# Minibinder design against an RQC domain-containing protein

The target is an RQC domain-containing protein from Methanobacteriaceae, and the sequence used may cover only one domain of it.

Target sequence: MAYWICEKCKLHIPTTSQHRINKKCKCGGQLIWHDKLPQNSEEEESYYYKEISPFMHKIIKGYESAISRIILNCVDEVYFPVSTKITMLILQGNLTPFITKYQLNELETYSMLSNFTQKQLLTILDTLITYNFLKLEHQSRYSDKPVSNLRDEGMNYVSILKLTNEGEAFLNSDENMYLGFLDKLGILKG

The site is a helical surface running from F55 to E77, bordered by loops that include E108 to F116 and I187 to K189. The binder is a 63-residue miniprotein that lays two helices against it.

Starting binder: SRRRRLLGPAMRHIRSLIQEVNEEEDEEEREAKRDAVIEFLIEAYVFGFIDEEQLRSAISELQ

This is the structural model for those sequences.
Amino acid sequence: MAYWICEKCKLHIPTTSQHRINKKCKCGGQLIWHDKLPQNSEEEESYYYKEISPFMHKIIKGYESAISRIILNCVDEVYFPVSTKITMLILQGNLTPFITKYQLNELETYSMLSNFTQKQLLTILDTLITYNFLKLEHQSRYSDKPVSNLRDEGMNYVSILKLTNEGEAFLNSDENMYLGFLDKLGILKG
Amino acid sequence: SRRRRLLGPAMRHIRSLIQEVNEEEDEEEREAKRDAVIEFLIEAYVFGFIDEEQLRSAISELQ
């Protein structure tokens, strides 16, 4: 396994090709080809993938926080309980019969994350649940209320997303937080 | 104004990035930081966090 390694922020990009058109890291550093990981530093190797410049950390932190606030605001502005799947469809700008029926395409956050796949959105949502900004609640389909109007046929329970107190506090603050999901997604490709 | 509330923290973050670029005294380091911020601003514009006027204004403040 070979790598392009930024000399400045130490970002490691695994690759099978030594040909790269853009040899500039997002942090502004030079990407250098390595045909294998540097030798003789087992503990140091474990840290190389996490080491980025303070300035690049600041950029990522703000970007992750902006994406997260969009998602949290979507969950906050939906006026009835909806599933993870419906939440993702709103954010992607997918126009299904359900979204049309409940006018969810008129929400402020509709289509604001349309460049993300469902797999990418699930990774972000999992991160937000891990940080306790969101929680999944399982609701029984046997309630005496008309839950069947929101049902996914064939399931005994419906999982819905809810905003936690911590998520609401984050949504209403100016503080940015490093969440780590952009590394998992490769989102910074242009 | 609802859009401004949702994106206010992002705009303050952008201003902080611009300040850090402009405060960098080393010319080579300042250029590297500028390039990274411009790339981020283009991403922010593509995702709709800022509009074209905000993008142009932010780029004009970098120096």

All structures and outcomes here come from computation, and none has been measured in an experiment. Each step changes the current lead, the best design so far, and is compared with it.

## Step 1: F47M

With F47M, predicted binding is about unchanged from the starting design. In the binder's second helix, F47 packs against target N115 and F116. Methionine keeps F116 and trades N115 for Y63, so a flexible nonpolar chain seems an adequate substitute for the ring. The starting design remains the current lead.

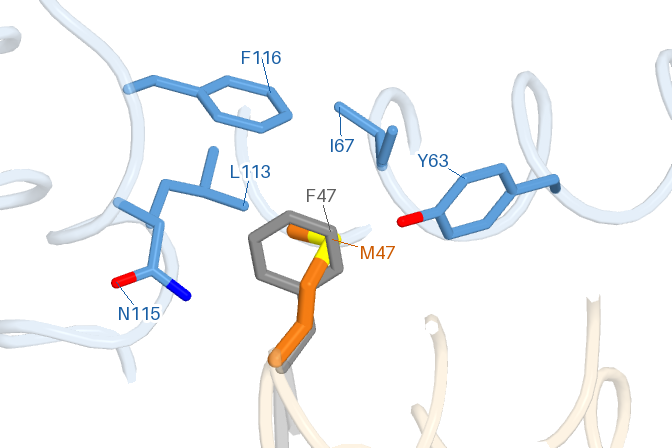
F47M near target Y63, N115 and F116, with the old side chain in gray, the new one in orange and target residues in blue. Dashes in these pictures mark polar contacts in a single prediction; a bond that most other predictions lack is treated as absent in the text.

## Step 2: F49E

I'd call F49E a heavy loss for predicted binding. F49, in the loop after the binder's second helix, rests on target Y63, I67 and I70. With glutamate there, the binder has no reliable modelled placement. The likely cause is that a charge replaces the ring covering this hydrophobic patch. F49 stays.

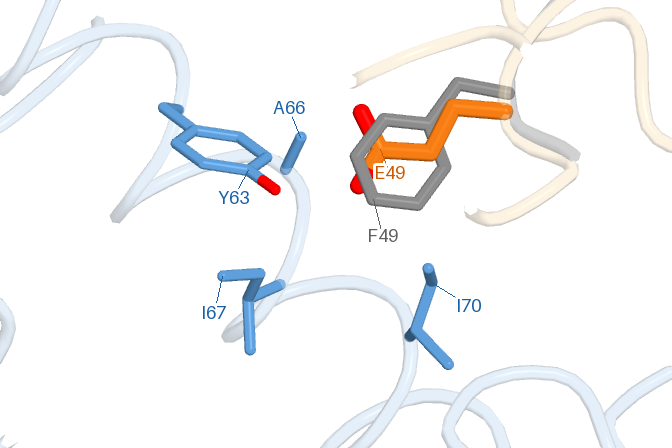
F49E, with the variant laid onto the earlier pose, beside target Y63, A66, I67 and I70.

## Step 3: R12K

If the binder carries R12K, it is expected to bind about as strongly. R12, in the first helix, forms a salt bridge with target D174, while lysine finds no lasting partner. That bridge apparently contributes little, and the change is not kept.

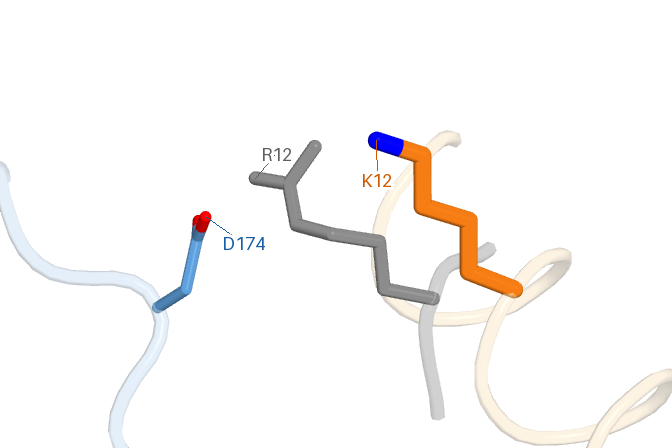
R12K and target D174.

## Step 4: A44V

A44V greatly improves predicted binding. In the binder's second helix, A44 makes no consistent contact, whereas valine reaches target Y63. Its extra methyl groups probably fill space beside the aromatic ring.

Elsewhere, binder A36 now meets target F55, and binder E39 meets target L188. Binder H13 moves its hydrogen bond from the backbone of target K58 to that of I59, and both H13 and binder L17 stop packing on K58. This variant becomes the current lead.

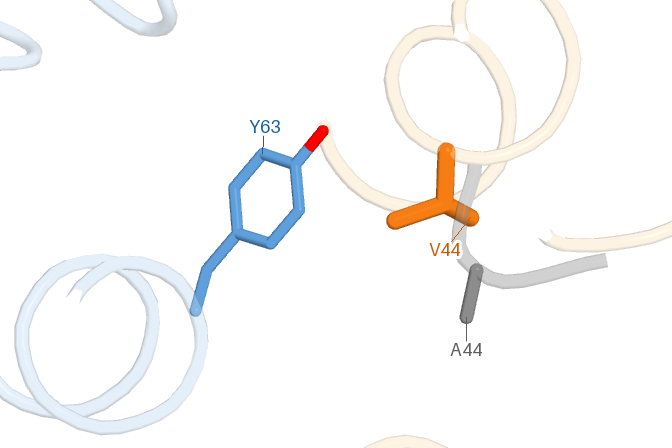
A44V beside target Y63.

## Step 5: P9E

I'd call P9E a big win for predicted binding. P9, in the binder's first helix, has no stable contact with the target. Glutamate lies against target A66 and forms a salt bridge with R69. Binder R2 also gains hydrogen bonds to target N73 and a salt bridge with D76.

Charge pairing may help, as may removing a proline, which cannot donate a helical backbone hydrogen bond. This step cannot separate the two effects. P9E joins the current lead.

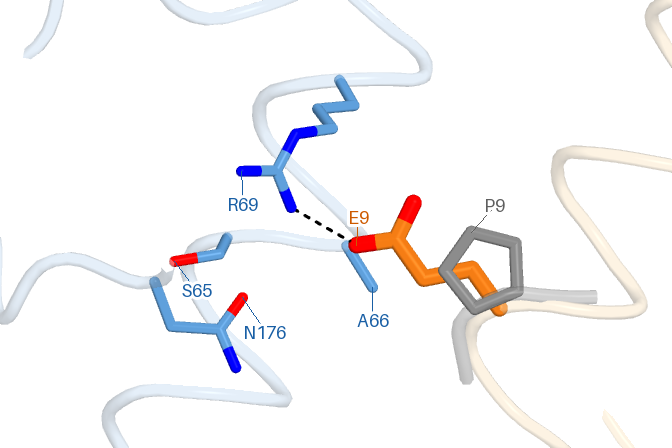
P9E among target S65, A66, R69 and N176.

## Step 6: A10F, E20D and F47N

If the binder takes A10F, E20D and F47N together, it is predicted to bind more strongly. In the first helix, A10 has no regular partner, but phenylalanine spans target Y63, A66 and I70, a surface well suited to a nonpolar ring. Binder D20 keeps the glutamate's packing on target F55 and salt bridge with K58.

In the second helix, N47 gives up packing on target N115, F116 and I187 for a hydrogen bond to Y63. No single change can be credited with the gain, and all three enter the current lead.

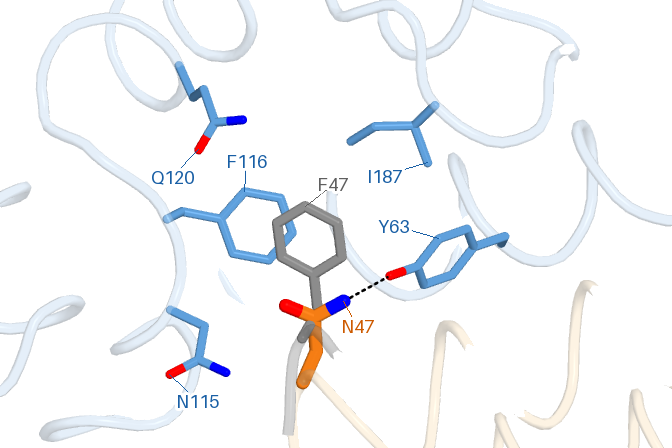
F47N with target Y63, N115, F116 and I187.

## Step 7: L6T, E9A and E43H

The combination of L6T, E9A and E43H weakens predicted binding. Binder L6 lies against target R69, I70, N73 and M112, while the smaller threonine only packs on I70 and hydrogen-bonds to N73. Binder A9 loses target A66 and the R69 salt bridge, merely grazing D174. Binder H43 preserves the glutamate's hydrogen bond and packing with target Y63, and exchanges I187 for L188.

Binder R2 also loses its hydrogen bonds to target N73. A looser hold by the first helix is a plausible explanation, though the changes are not tested separately. None is kept.

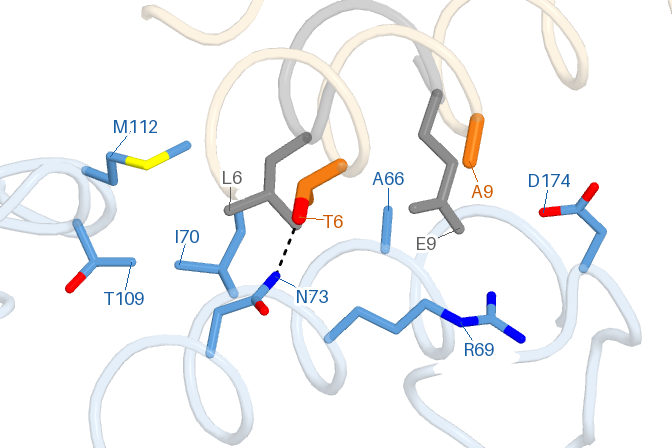
L6T and E9A near target A66, R69, I70, N73, M112 and D174.

## Step 8: E9Q, F10L and K33D

I'd call E9Q, F10L and K33D together neutral for predicted binding. Binder Q9 leaves target A66 and R69 to hydrogen-bond with D174 and the backbone of S173. Binder L10 only brushes target A66, giving up the ring's broad contact. In the second helix, D33 packs on target F55 as lysine does.

Binder R12 regains its bridge to target D174, and binder F40 picks up target L188, which may offset the losses. Neither E9 nor F10 appears indispensable in this combination. The current lead stands.

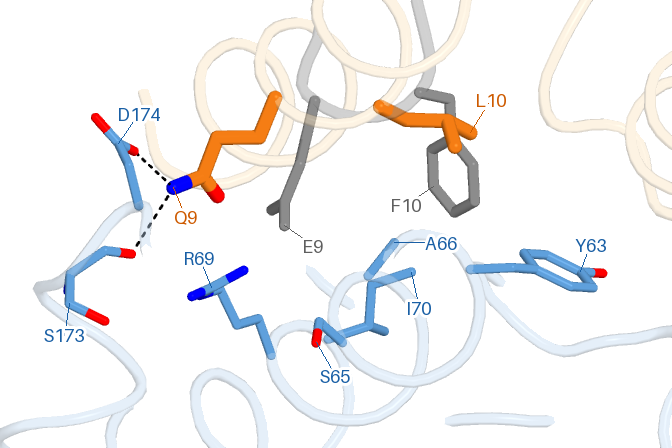
E9Q and F10L near target Y63, A66, R69, I70, S173 and D174.

## Step 9: A36Y

If the binder carries A36Y, it is expected to bind just about as well. In the second helix, A36 touches target F55, and tyrosine extends to S53 and M56 too. Binder H13 meanwhile loses a hydrogen bond to the backbone of target K58. This edge of the site seems to have room for bulk without rewarding it, and A36 stays.

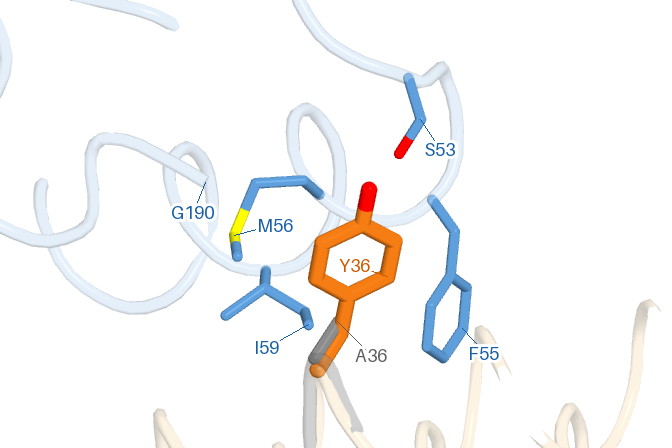
A36Y beside target S53, F55 and M56.

## Step 10: F10K

F10K sharply weakens predicted binding. Binder F10 covers target Y63, A66 and I70. Lysine keeps only I70 of these and hydrogen-bonds to the backbone of M112. Binder R2 and E9 also lose contacts, with target N73 and A66 respectively.

Since alanine and leucine both occur here in earlier designs that dock, placing a charge on a hydrophobic surface probably matters beyond the loss of the ring. F10 stays.

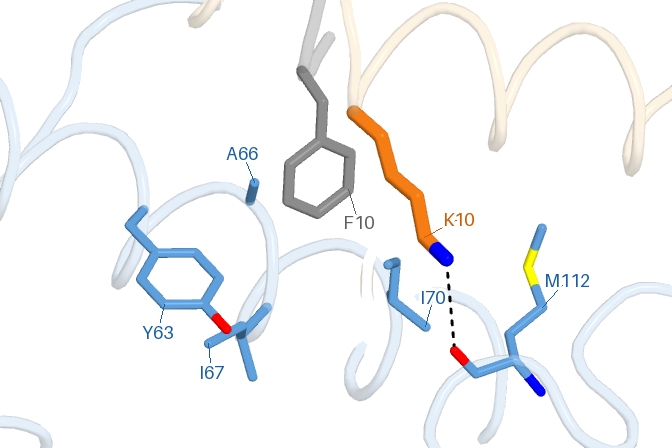
F10K among target Y63, A66, I70 and M112.

## Step 11: V21I

I'd call V21I an even trade for predicted binding. At this position in the binder's first helix, both branched nonpolar side chains pack on target F55, and the extra carbon finds no new partner. The current lead keeps V21.

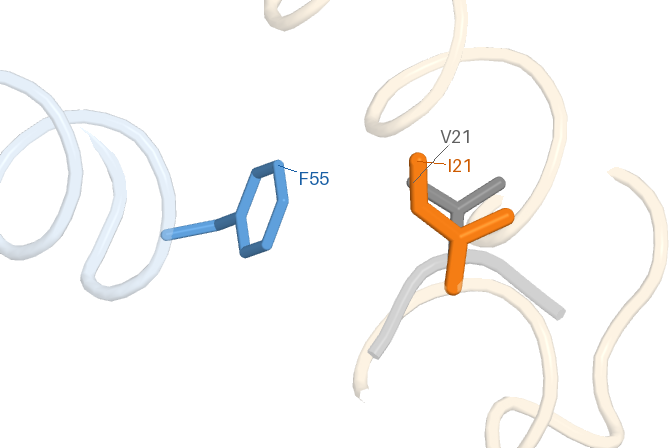
V21I against target F55.

## Step 12: F10P

If the binder takes F10P, it is predicted to bind far less strongly. Proline still touches target Y63 and I70, with I67 replacing A66, but the binder shifts on the target. Binder L7 moves onto target I70 and N73, binder I14 meets Y63, and binder R2 loses its hold on N73.

Proline is nonpolar, so the likelier problem is distortion of the first helix where it meets the target. The change is dropped.

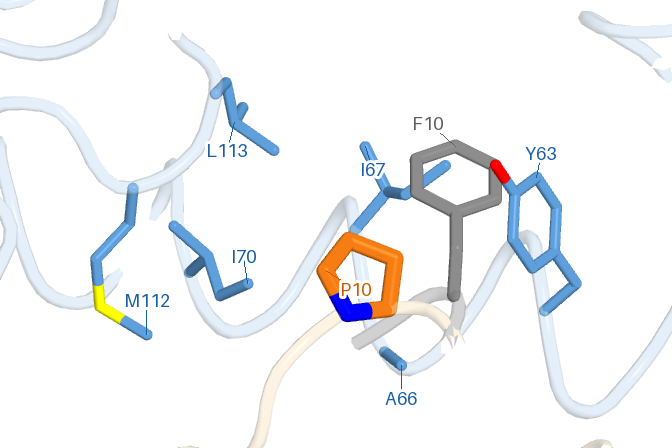
F10P, with the old binder laid onto the new pose, near target Y63, A66, I67 and I70.

## Step 13: S1D

S1D leaves predicted binding about where it is. The binder's first residue only skims target E108, and aspartate puts a like charge close by. A mobile, exposed chain end can probably accommodate the repulsion. S1 stays.

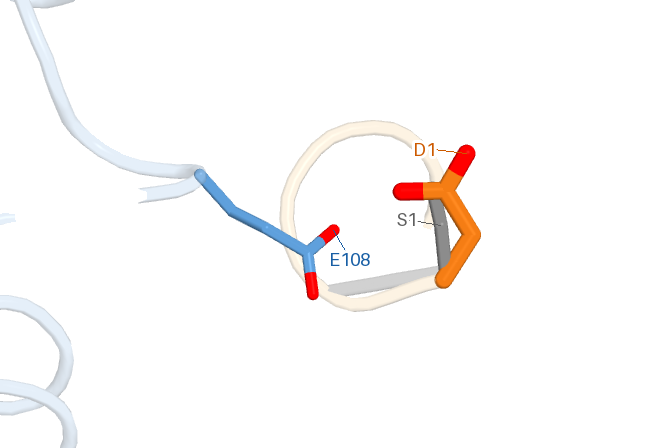
S1D near target E108.

## Step 14: V46L

I'd call V46L neither a gain nor a loss for predicted binding. This residue in the binder's second helix hydrogen-bonds to target N115 through its backbone, which leucine does equally well. The current lead is unchanged.

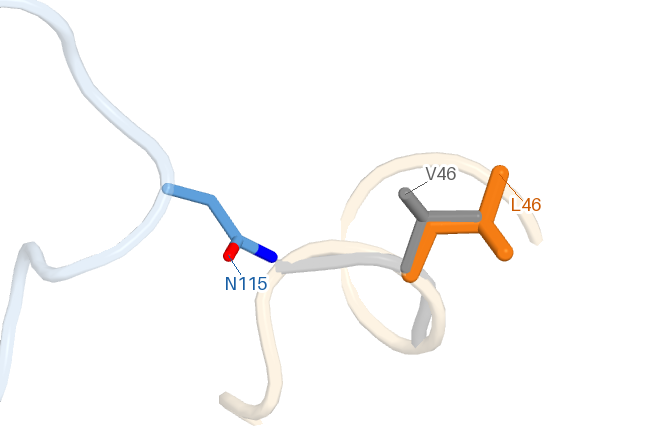
V46L beside target N115.

## Step 15: V37G, E39D and N47V

If the binder carries V37G, E39D and N47V, it is expected to bind much less strongly. All three lie in its second helix. V37 packs on target F55, whereas glycine hardly reaches F55 or I59. The shorter D39 loses target L188, and V47 exchanges the hydrogen bond to target Y63 for packing on F116. Binder E43 also loses its hydrogen bond to Y63.

Thinner packing, lost hydrogen bonds and glycine's tendency to loosen helices could all contribute. Phenylalanine and methionine are tolerated at binder position 47 earlier, so a nonpolar residue there is not enough to explain the drop. None of the changes is kept.

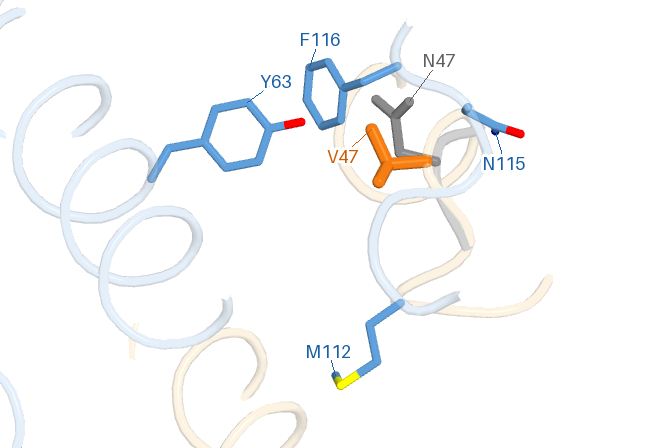
N47V with target Y63, M112, N115 and F116.

## Step 16: H13Y

H13Y lowers predicted binding. Like histidine, tyrosine in the binder's first helix hydrogen-bonds to the backbone of target K58 and I59 and rests on G62, but it no longer packs on K58. Binder E9, one turn away, loses target A66 and R69, while binder N47 gains F116. The larger ring may nudge the helix out of its seat, though the contacts do not settle the cause. H13 stays.

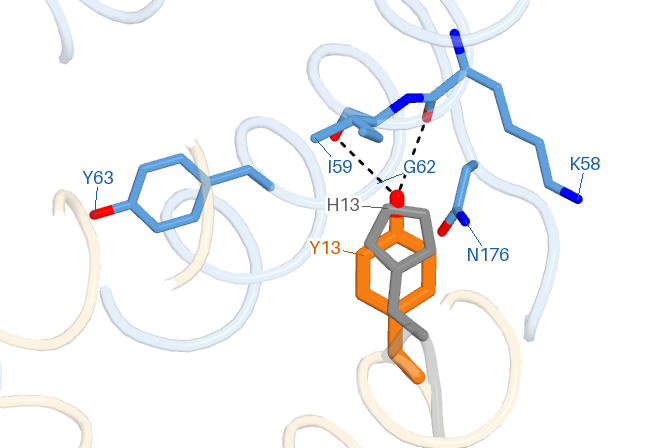
H13Y near target K58, I59 and G62.

## Step 17: A36M

I'd call A36M neutral for predicted binding. Methionine in the binder's second helix keeps alanine's contact with target F55 and adds M56. As with tyrosine, reaching further along this edge brings no clear benefit, and the change is not kept.

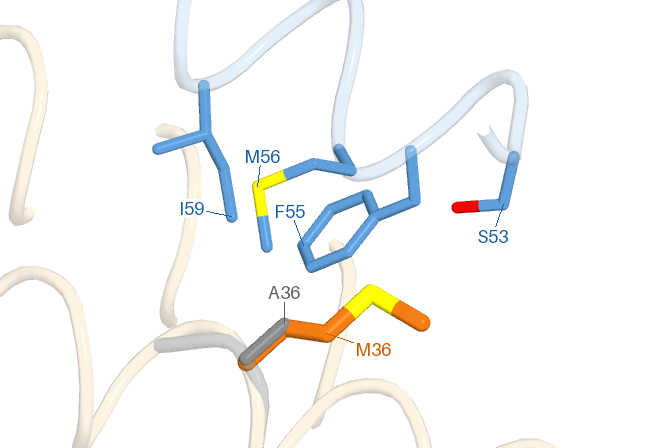
A36M beside target S53, F55, M56 and I59.

## The final design

The best design is the one from step 6, carrying P9E, A10F, E20D, A44V and F47N. Its modelled interface is confident, and it is predicted to bind far better than the starting binder.

Final binder: SRRRRLLGEFMRHIRSLIQDVNEEEDEEEREAKRDAVIEFLIEVYVNGFIDEEQLRSAISELQ

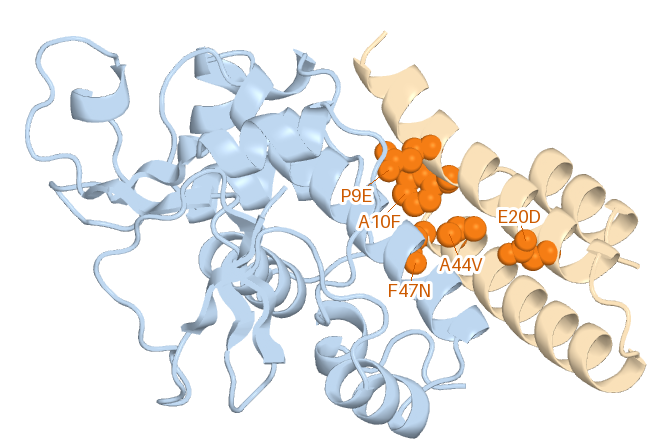
The final complex, with the target in pale blue, the binder in pale orange and side chains that differ from the start as orange spheres.

## What this target wants

The predictions favor nonpolar cover for the target patch formed by Y63, A66, I67 and I70. On the binder, that means phenylalanine at 49, valine over alanine at 44, and a nonpolar, helix-compatible residue at 10, with L6 and F40 packing alongside. Binder L17, V21 and V37 cover target F55, where enlarging positions 21 or 36 adds no predicted benefit.

Around this core, the models favor glutamate over proline at binder position 9, facing target R69, and histidine over tyrosine at 13, against target G62. The best design also pairs binder R2 with target N73 and D76, binder D20 with target K58, and binder E43 and N47 with target Y63, although their individual worth is untested. Binder positions 1, 12 and 46 tolerate the substitutions tried.

The predictions argue most strongly against glutamate at binder position 49, lysine or proline at 10, and the combination of V37G, E39D and N47V.